The starting design is a nanobody of 123 residues, modelled against a PRC-barrel domain-containing protein from an unclassified Candidatus Bathyarchaeota archaeon. All structures and outcomes described here are computed predictions, untested by experiment.

Target sequence: MLAGNLYDKIVYSKDMVELGKVKNFEINPDGMKVTHFILKLENDAAKQLLGKRPRLRQAKVRVKTENIENIKDAIILGQSVEELKGTIDKL

Starting nanobody: QVKLEESGGGSVQAGGSLRLSCAASGHLSDIYTMGWFRQVPGKEREGVARILSGDGLTWYADSVRDRFTISQDNAKNTVYLQMNSLKLEDTAIYYCTLTMWSTSSDDGLIKVWGQGTQVTVSS

Residues are numbered sequentially along each chain, not by an antibody scheme. The nanobody sits on a surface of strands and loops, using all three complementarity-determining regions (CDRs). CDR1 reaches the target's Tyr12, Glu18 and Asp73, while CDR2 covers Tyr12, Asp15, Met16, Lys72 and Ile76 and also pairs with Glu18. CDR3 lays its Trp101 across the target's Ile10, Gly20, Lys21 and Glu42 and forms several salt bridges nearby. Each step modifies the working design, the best found up to that point, and is compared with it.

## Step 1: R50M/D107S/L109V

The triple substitution R50M/D107S/L109V is expected to reduce affinity. In CDR2, Arg50 hydrogen-bonds to the backbone of the target's Met16 and forms a salt bridge with Glu18; methionine keeps only the packing against Met16. In CDR3, Ser107 gives up a salt bridge to the target's Lys40 and just grazes Glu42, while the shorter Val109 touches Glu42 but no longer Glu18. Any of these losses could contribute, and all three substitutions are dropped.

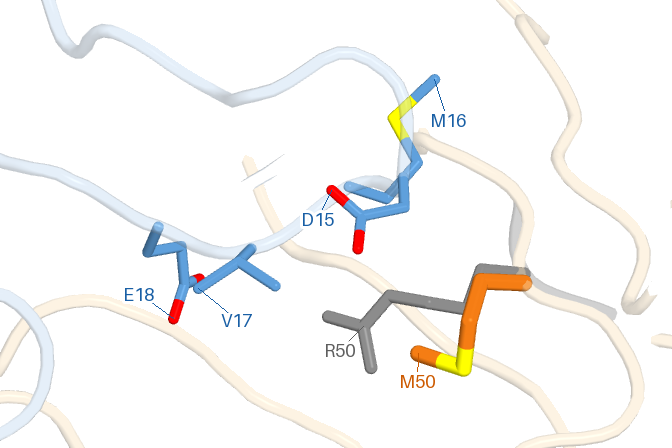
R50M beside target Asp15, Met16, Val17 and Glu18, with the old side chain gray, the new one orange and target residues blue. Only one of the repeated predictions is pictured each time, with dashes for its possible hydrogen bonds; the description keeps to bonds found in a majority of the models.

## Step 2: L52S

L52S, in CDR2, gives a large predicted loss. Leu52 rests against the ring of the target's Tyr12, and with serine in its place the nanobody cannot be positioned reliably. A small polar side chain probably leaves uncovered a hydrophobic surface that helps seat the loop. Leucine stays.

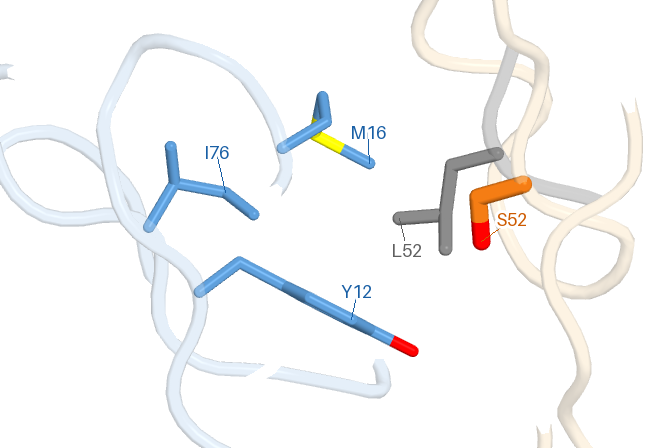
L52S with target Tyr12, Met16 and Ile76.

## Step 3: T99K

With T99K, in CDR3, predicted binding is improved. Thr99 simply touches the target's Glu18. Lysine preserves that contact and adds a salt bridge, so placing a positive charge by this carboxylate is a plausible source of the gain. Nearby, the binder's Arg50 shifts its backbone hydrogen bond from target Met16 to Asp15, and Leu57 gains contact with Met16. T99K enters the working design.

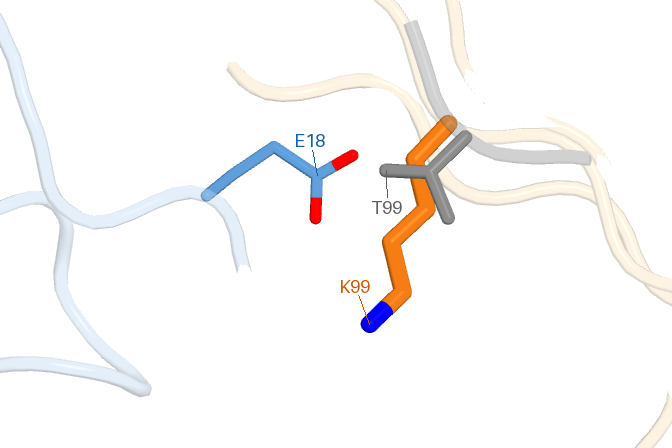
T99K with target Glu18.

## Step 4: L52I

L52I is predicted to be tolerated, with no clear gain. Leu52 now touches both Tyr12 and Met16 of the target, and isoleucine does the same, while the binder's Thr33 trades packing against Tyr12 for a hydrogen bond to it. Taken with the serine result, this suggests that hydrophobic bulk matters more here than the exact branching. The working design keeps leucine.

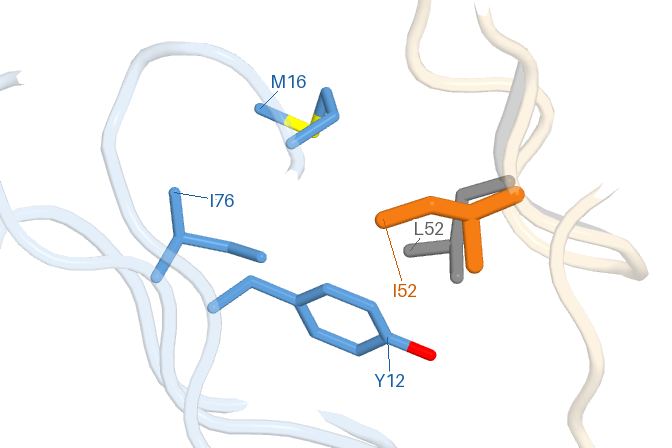
L52I with target Tyr12, Met16 and Ile76.

## Step 5: W59L

W59L scores below the working design. Trp59, in CDR2, lies against Asp15 and Met16 in a target loop. Leucine reaches the same two residues, and small contacts even appear elsewhere, so the pattern of contacts does not explain the loss. The broad indole ring may simply cover this loop better. Tryptophan is retained.

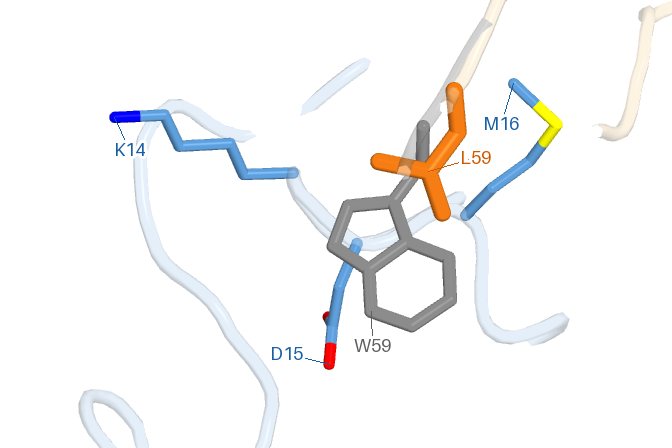
W59L with target Lys14, Asp15 and Met16.

## Step 6: D106S

Predicted binding is essentially unchanged by D106S. Asp106, in CDR3, forms a salt bridge with the target's Lys23, whereas serine gives a backbone hydrogen bond with Lys21. Either the new bond compensates or the salt bridge is worth little, as is common for ion pairs exposed to water. The substitution is not carried forward.

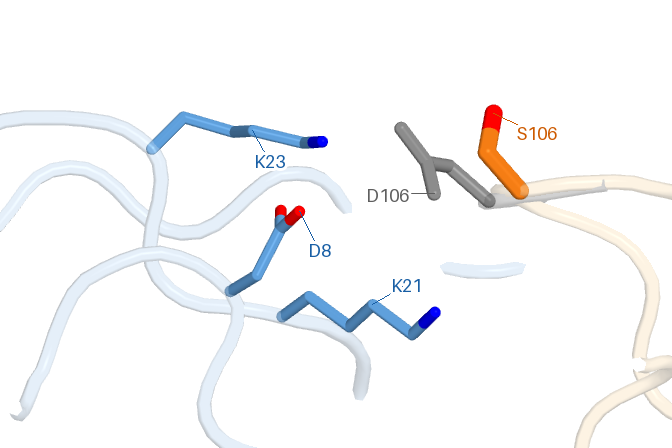
D106S with target Asp8, Lys21 and Lys23.

## Step 7: L57I

L57I, in CDR2, scores level with the working design. Leucine touches the target's Met16 and Ile76, and isoleucine keeps only Ile76. The contact between this position and Met16 therefore seems dispensable, at least while a nonpolar side chain still covers Ile76. Leu57 remains.

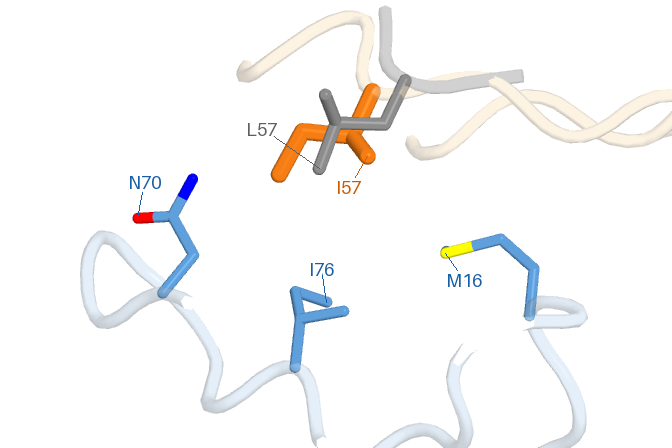
L57I with target Met16, Asn70 and Ile76.

## Step 8: K111Y

K111Y is predicted to be damaging. Lys111, in CDR3, forms a salt bridge with Asp44 on a target helix. Tyrosine has no positive charge to offer and finds no lasting partner on the target. This ion pair appears to matter more than the one removed in step 6, and lysine is kept.

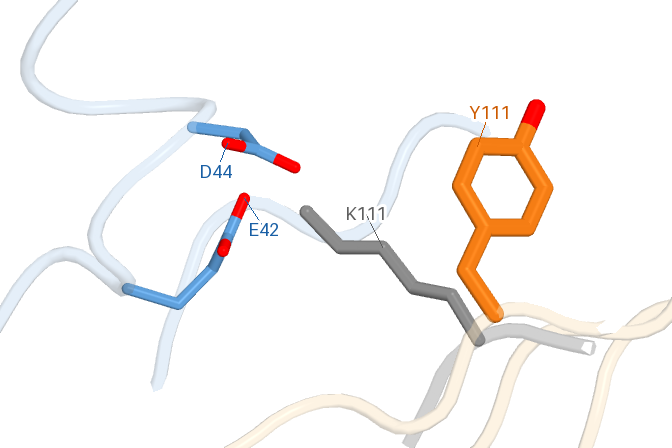
K111Y with target Glu42 and Asp44.

## Step 9: T33V/R50A/K111H

T33V/R50A/K111H scores far below the working design, and no dependable binding arrangement emerges. Valine lacks the hydroxyl with which Thr33, in CDR1, hydrogen-bonds to the target's Glu18. Alanine cannot reproduce the hydrogen bond from Arg50 to the target's Asp15 backbone, and histidine, shorter and mostly neutral, is a poor stand-in for lysine opposite Asp44. With three polar anchors altered at once, the loss cannot be assigned to any one. None is adopted.

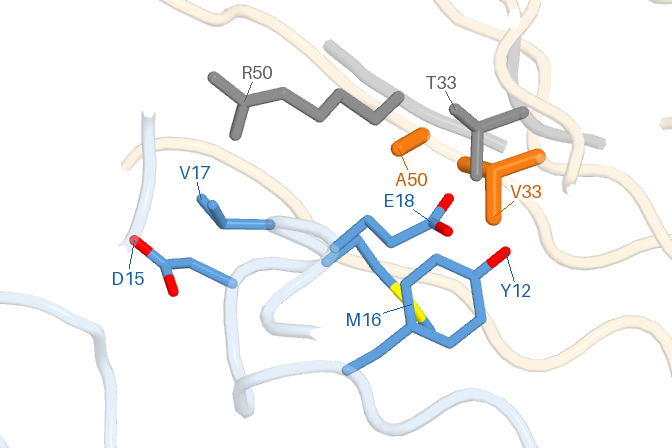
T33V and R50A with target Tyr12, Asp15, Met16, Val17 and Glu18.

## Step 10: K111D

Reversing a charge with K111D is expected to reduce affinity. The salt bridge to the target's Asp44 disappears, and aspartate, which would repel that residue, makes no persistent contact. The binder's Lys99 also loses its salt bridge to Glu18, and Leu57 its contact with Met16. As with tyrosine, the missing positive charge is the simplest explanation. Lys111 stays.

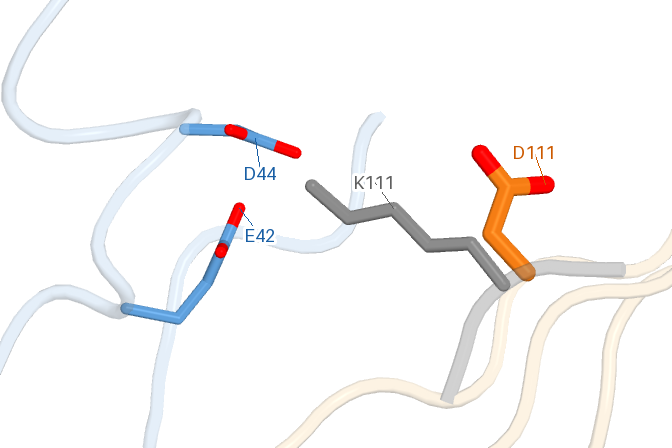
K111D with target Glu42 and Asp44.

## Step 11: R50Q

R50Q brings a predicted loss. Glutamine can donate hydrogen bonds, but here it fails to make arginine's bond to the backbone of the target's Asp15 and only brushes Met16. Arginine's length and positive charge probably both suit this acidic loop. The result fits the losses in steps 1 and 9, which also removed Arg50, and the arginine is retained.

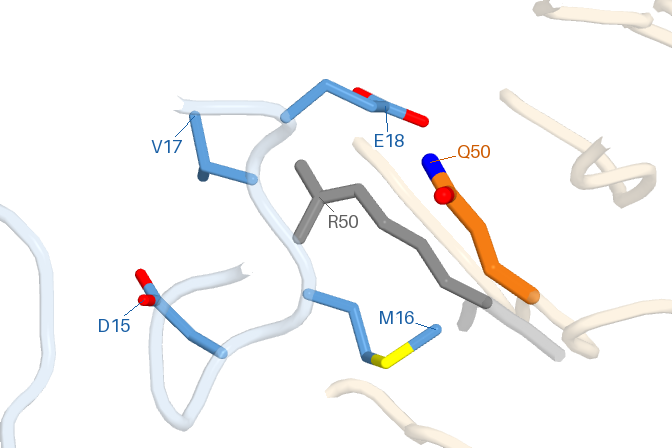
R50Q with target Asp15, Met16, Val17 and Glu18.

## Step 12: T33Y

T33Y is predicted to be severely damaging. Thr33 fits against the target's Tyr12 while hydrogen-bonding to Glu18; the tyrosine variant yields no trustworthy model of the complex. Tyrosine also has a hydroxyl, but carries it at the end of a large ring, which probably cannot fit this space. Threonine stays in the working design.

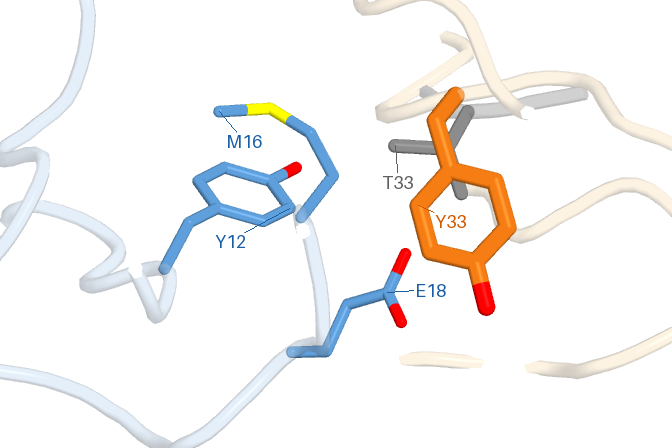
T33Y, laid onto the earlier design's pose, with target Tyr12, Met16 and Glu18.

## Step 13: W101F

W101F, in CDR3, is expected to enhance affinity. Phenylalanine keeps the tryptophan's contacts with target Ile10, Gly20, Lys21 and Glu42 and adds Glu18. Because glycine has no side chain, it leaves a flat patch of strand, where the smaller ring may settle more snugly. The binder's Asp107 gains a salt bridge to Lys21, although Lys99 loses its own to Glu18. W101F joins T99K in the working design.

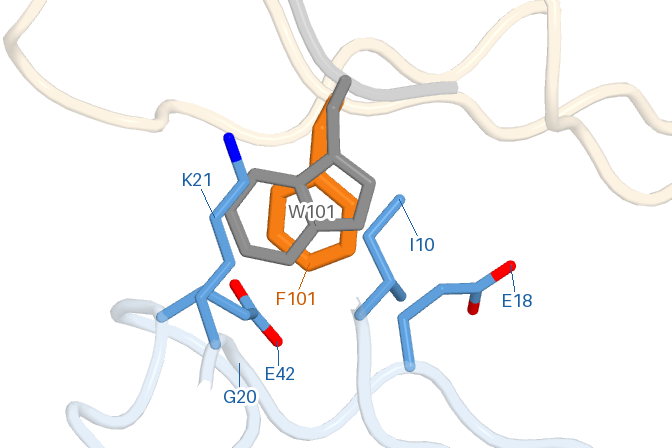
W101F with target Ile10, Glu18, Gly20, Lys21 and Glu42.

## Step 14: D30R

D30R, in CDR1, leaves predicted binding about the same. Asp30 has no regular partner, whereas arginine forms a salt bridge with the target's Asp73. Meanwhile the binder's Asp107 loses its hold on Lys21, and Asp106 pairs with Lys23 but approaches the like-charged Asp8. These shifts may cancel, showing that a new salt bridge need not mean a net gain. The working design is unchanged.

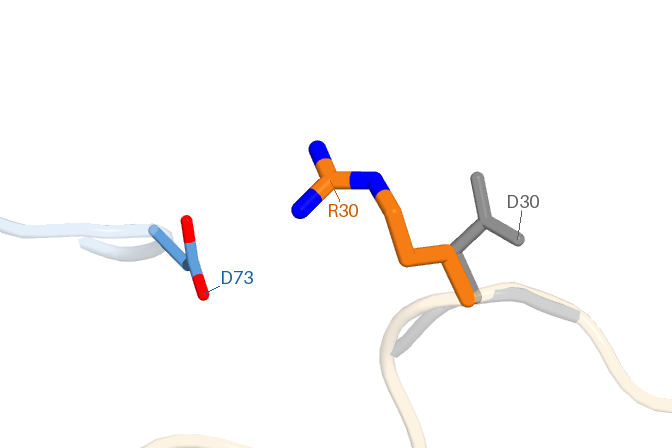
D30R with target Asp73.

## Step 15: F101D

F101D produces a large predicted loss, and the nanobody no longer docks convincingly. The phenylalanine ring spans the target's Ile10, Glu18, Gly20, Lys21 and Glu42. Aspartate would remove that broad nonpolar surface and bring a negative charge near two glutamates. Both aromatic residues support the complex, which suggests that this position is a central packing anchor. Phe101 is kept.

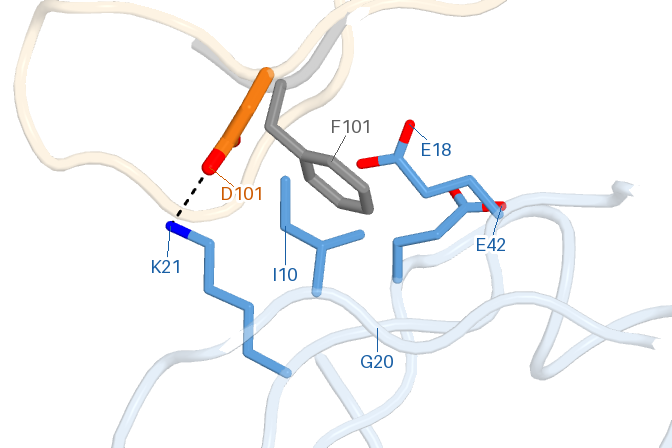
F101D with target Ile10, Glu18, Gly20, Lys21 and Glu42.

## Step 16: K111F

With K111F, predicted binding is reduced. Phenylalanine gives up the salt bridge to the target's Asp44 and makes no consistent contact in return. Gains elsewhere, including a restored salt bridge from the binder's Lys99 to Glu18, do not make up for it. Aromatic and acidic replacements have now fared alike, pointing to a need for positive charge, so Lys111 remains.

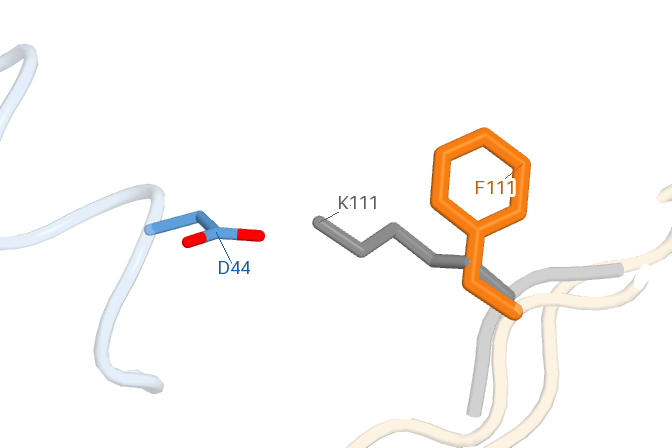
K111F with target Asp44.

## Step 17: D30R/D55L/L57Y

D30R/D55L/L57Y is predicted to be advantageous. Arg30 again pairs with the target's Asp73. In CDR2, Leu55 keeps the contact with target Lys72 while removing a negative charge that lay close to Asp73. Tyr57 retains the packing against target Met16 and Ile76 and extends to Asn70, forming a hydrogen bond there. Since D30R alone was neutral, the gain probably involves the CDR2 substitutions, but their separate shares, and any cooperation with Arg30, are unresolved. All three are carried forward.

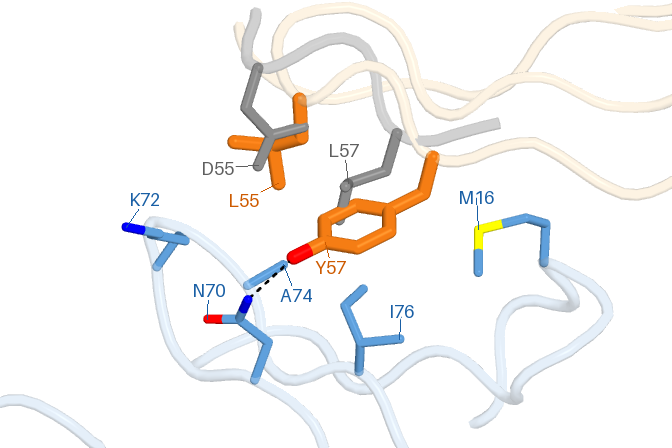
L57Y and D55L with target Met16, Asn70, Lys72, Ala74 and Ile76.

## What the target asks of a binder

The best design overall carries D30R/D55L/L57Y/T99K/W101F. It scores far above the starting nanobody, and its interface is predicted with confidence.

Final nanobody: QVKLEESGGGSVQAGGSLRLSCAASGHLSRIYTMGWFRQVPGKEREGVARILSGLGYTWYADSVRDRFTISQDNAKNTVYLQMNSLKLEDTAIYYCTLKMFSTSSDDGLIKVWGQGTQVTVSS

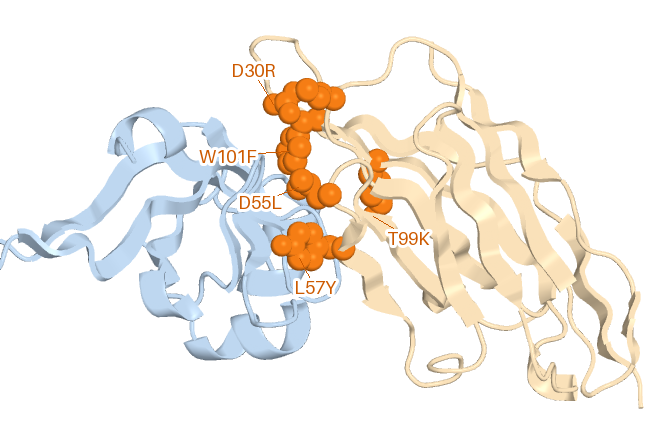
The final complex, with the target pale blue, the binder pale orange and side chains that differ from the start as orange spheres.

The predictions favor a core of well-fitted nonpolar side chains. Binder position 101 wants an aromatic ring over the target's Ile10 and Gly20, with phenylalanine preferred to tryptophan. Position 52 wants leucine or isoleucine against Tyr12 and Met16, and position 59 prefers tryptophan to leucine over Asp15 and Met16. Position 33 is best left a small threonine, hydrogen-bonded to Glu18.

Around this core, they favor positive charge facing the target's acidic residues: Arg50 at Asp15, Lys111 at Asp44 and Lys99 beside Glu18, although that last salt bridge comes and goes. Arg30, Leu55 and Tyr57 are favored as a set along the target's Asn70 to Ile76 stretch, while binder position 106 accepts either aspartate or serine.

The changes to avoid are a small polar residue at binder position 52, an acid at 101, a bulky ring at 33, and loss of the positive side chains at 50 and 111.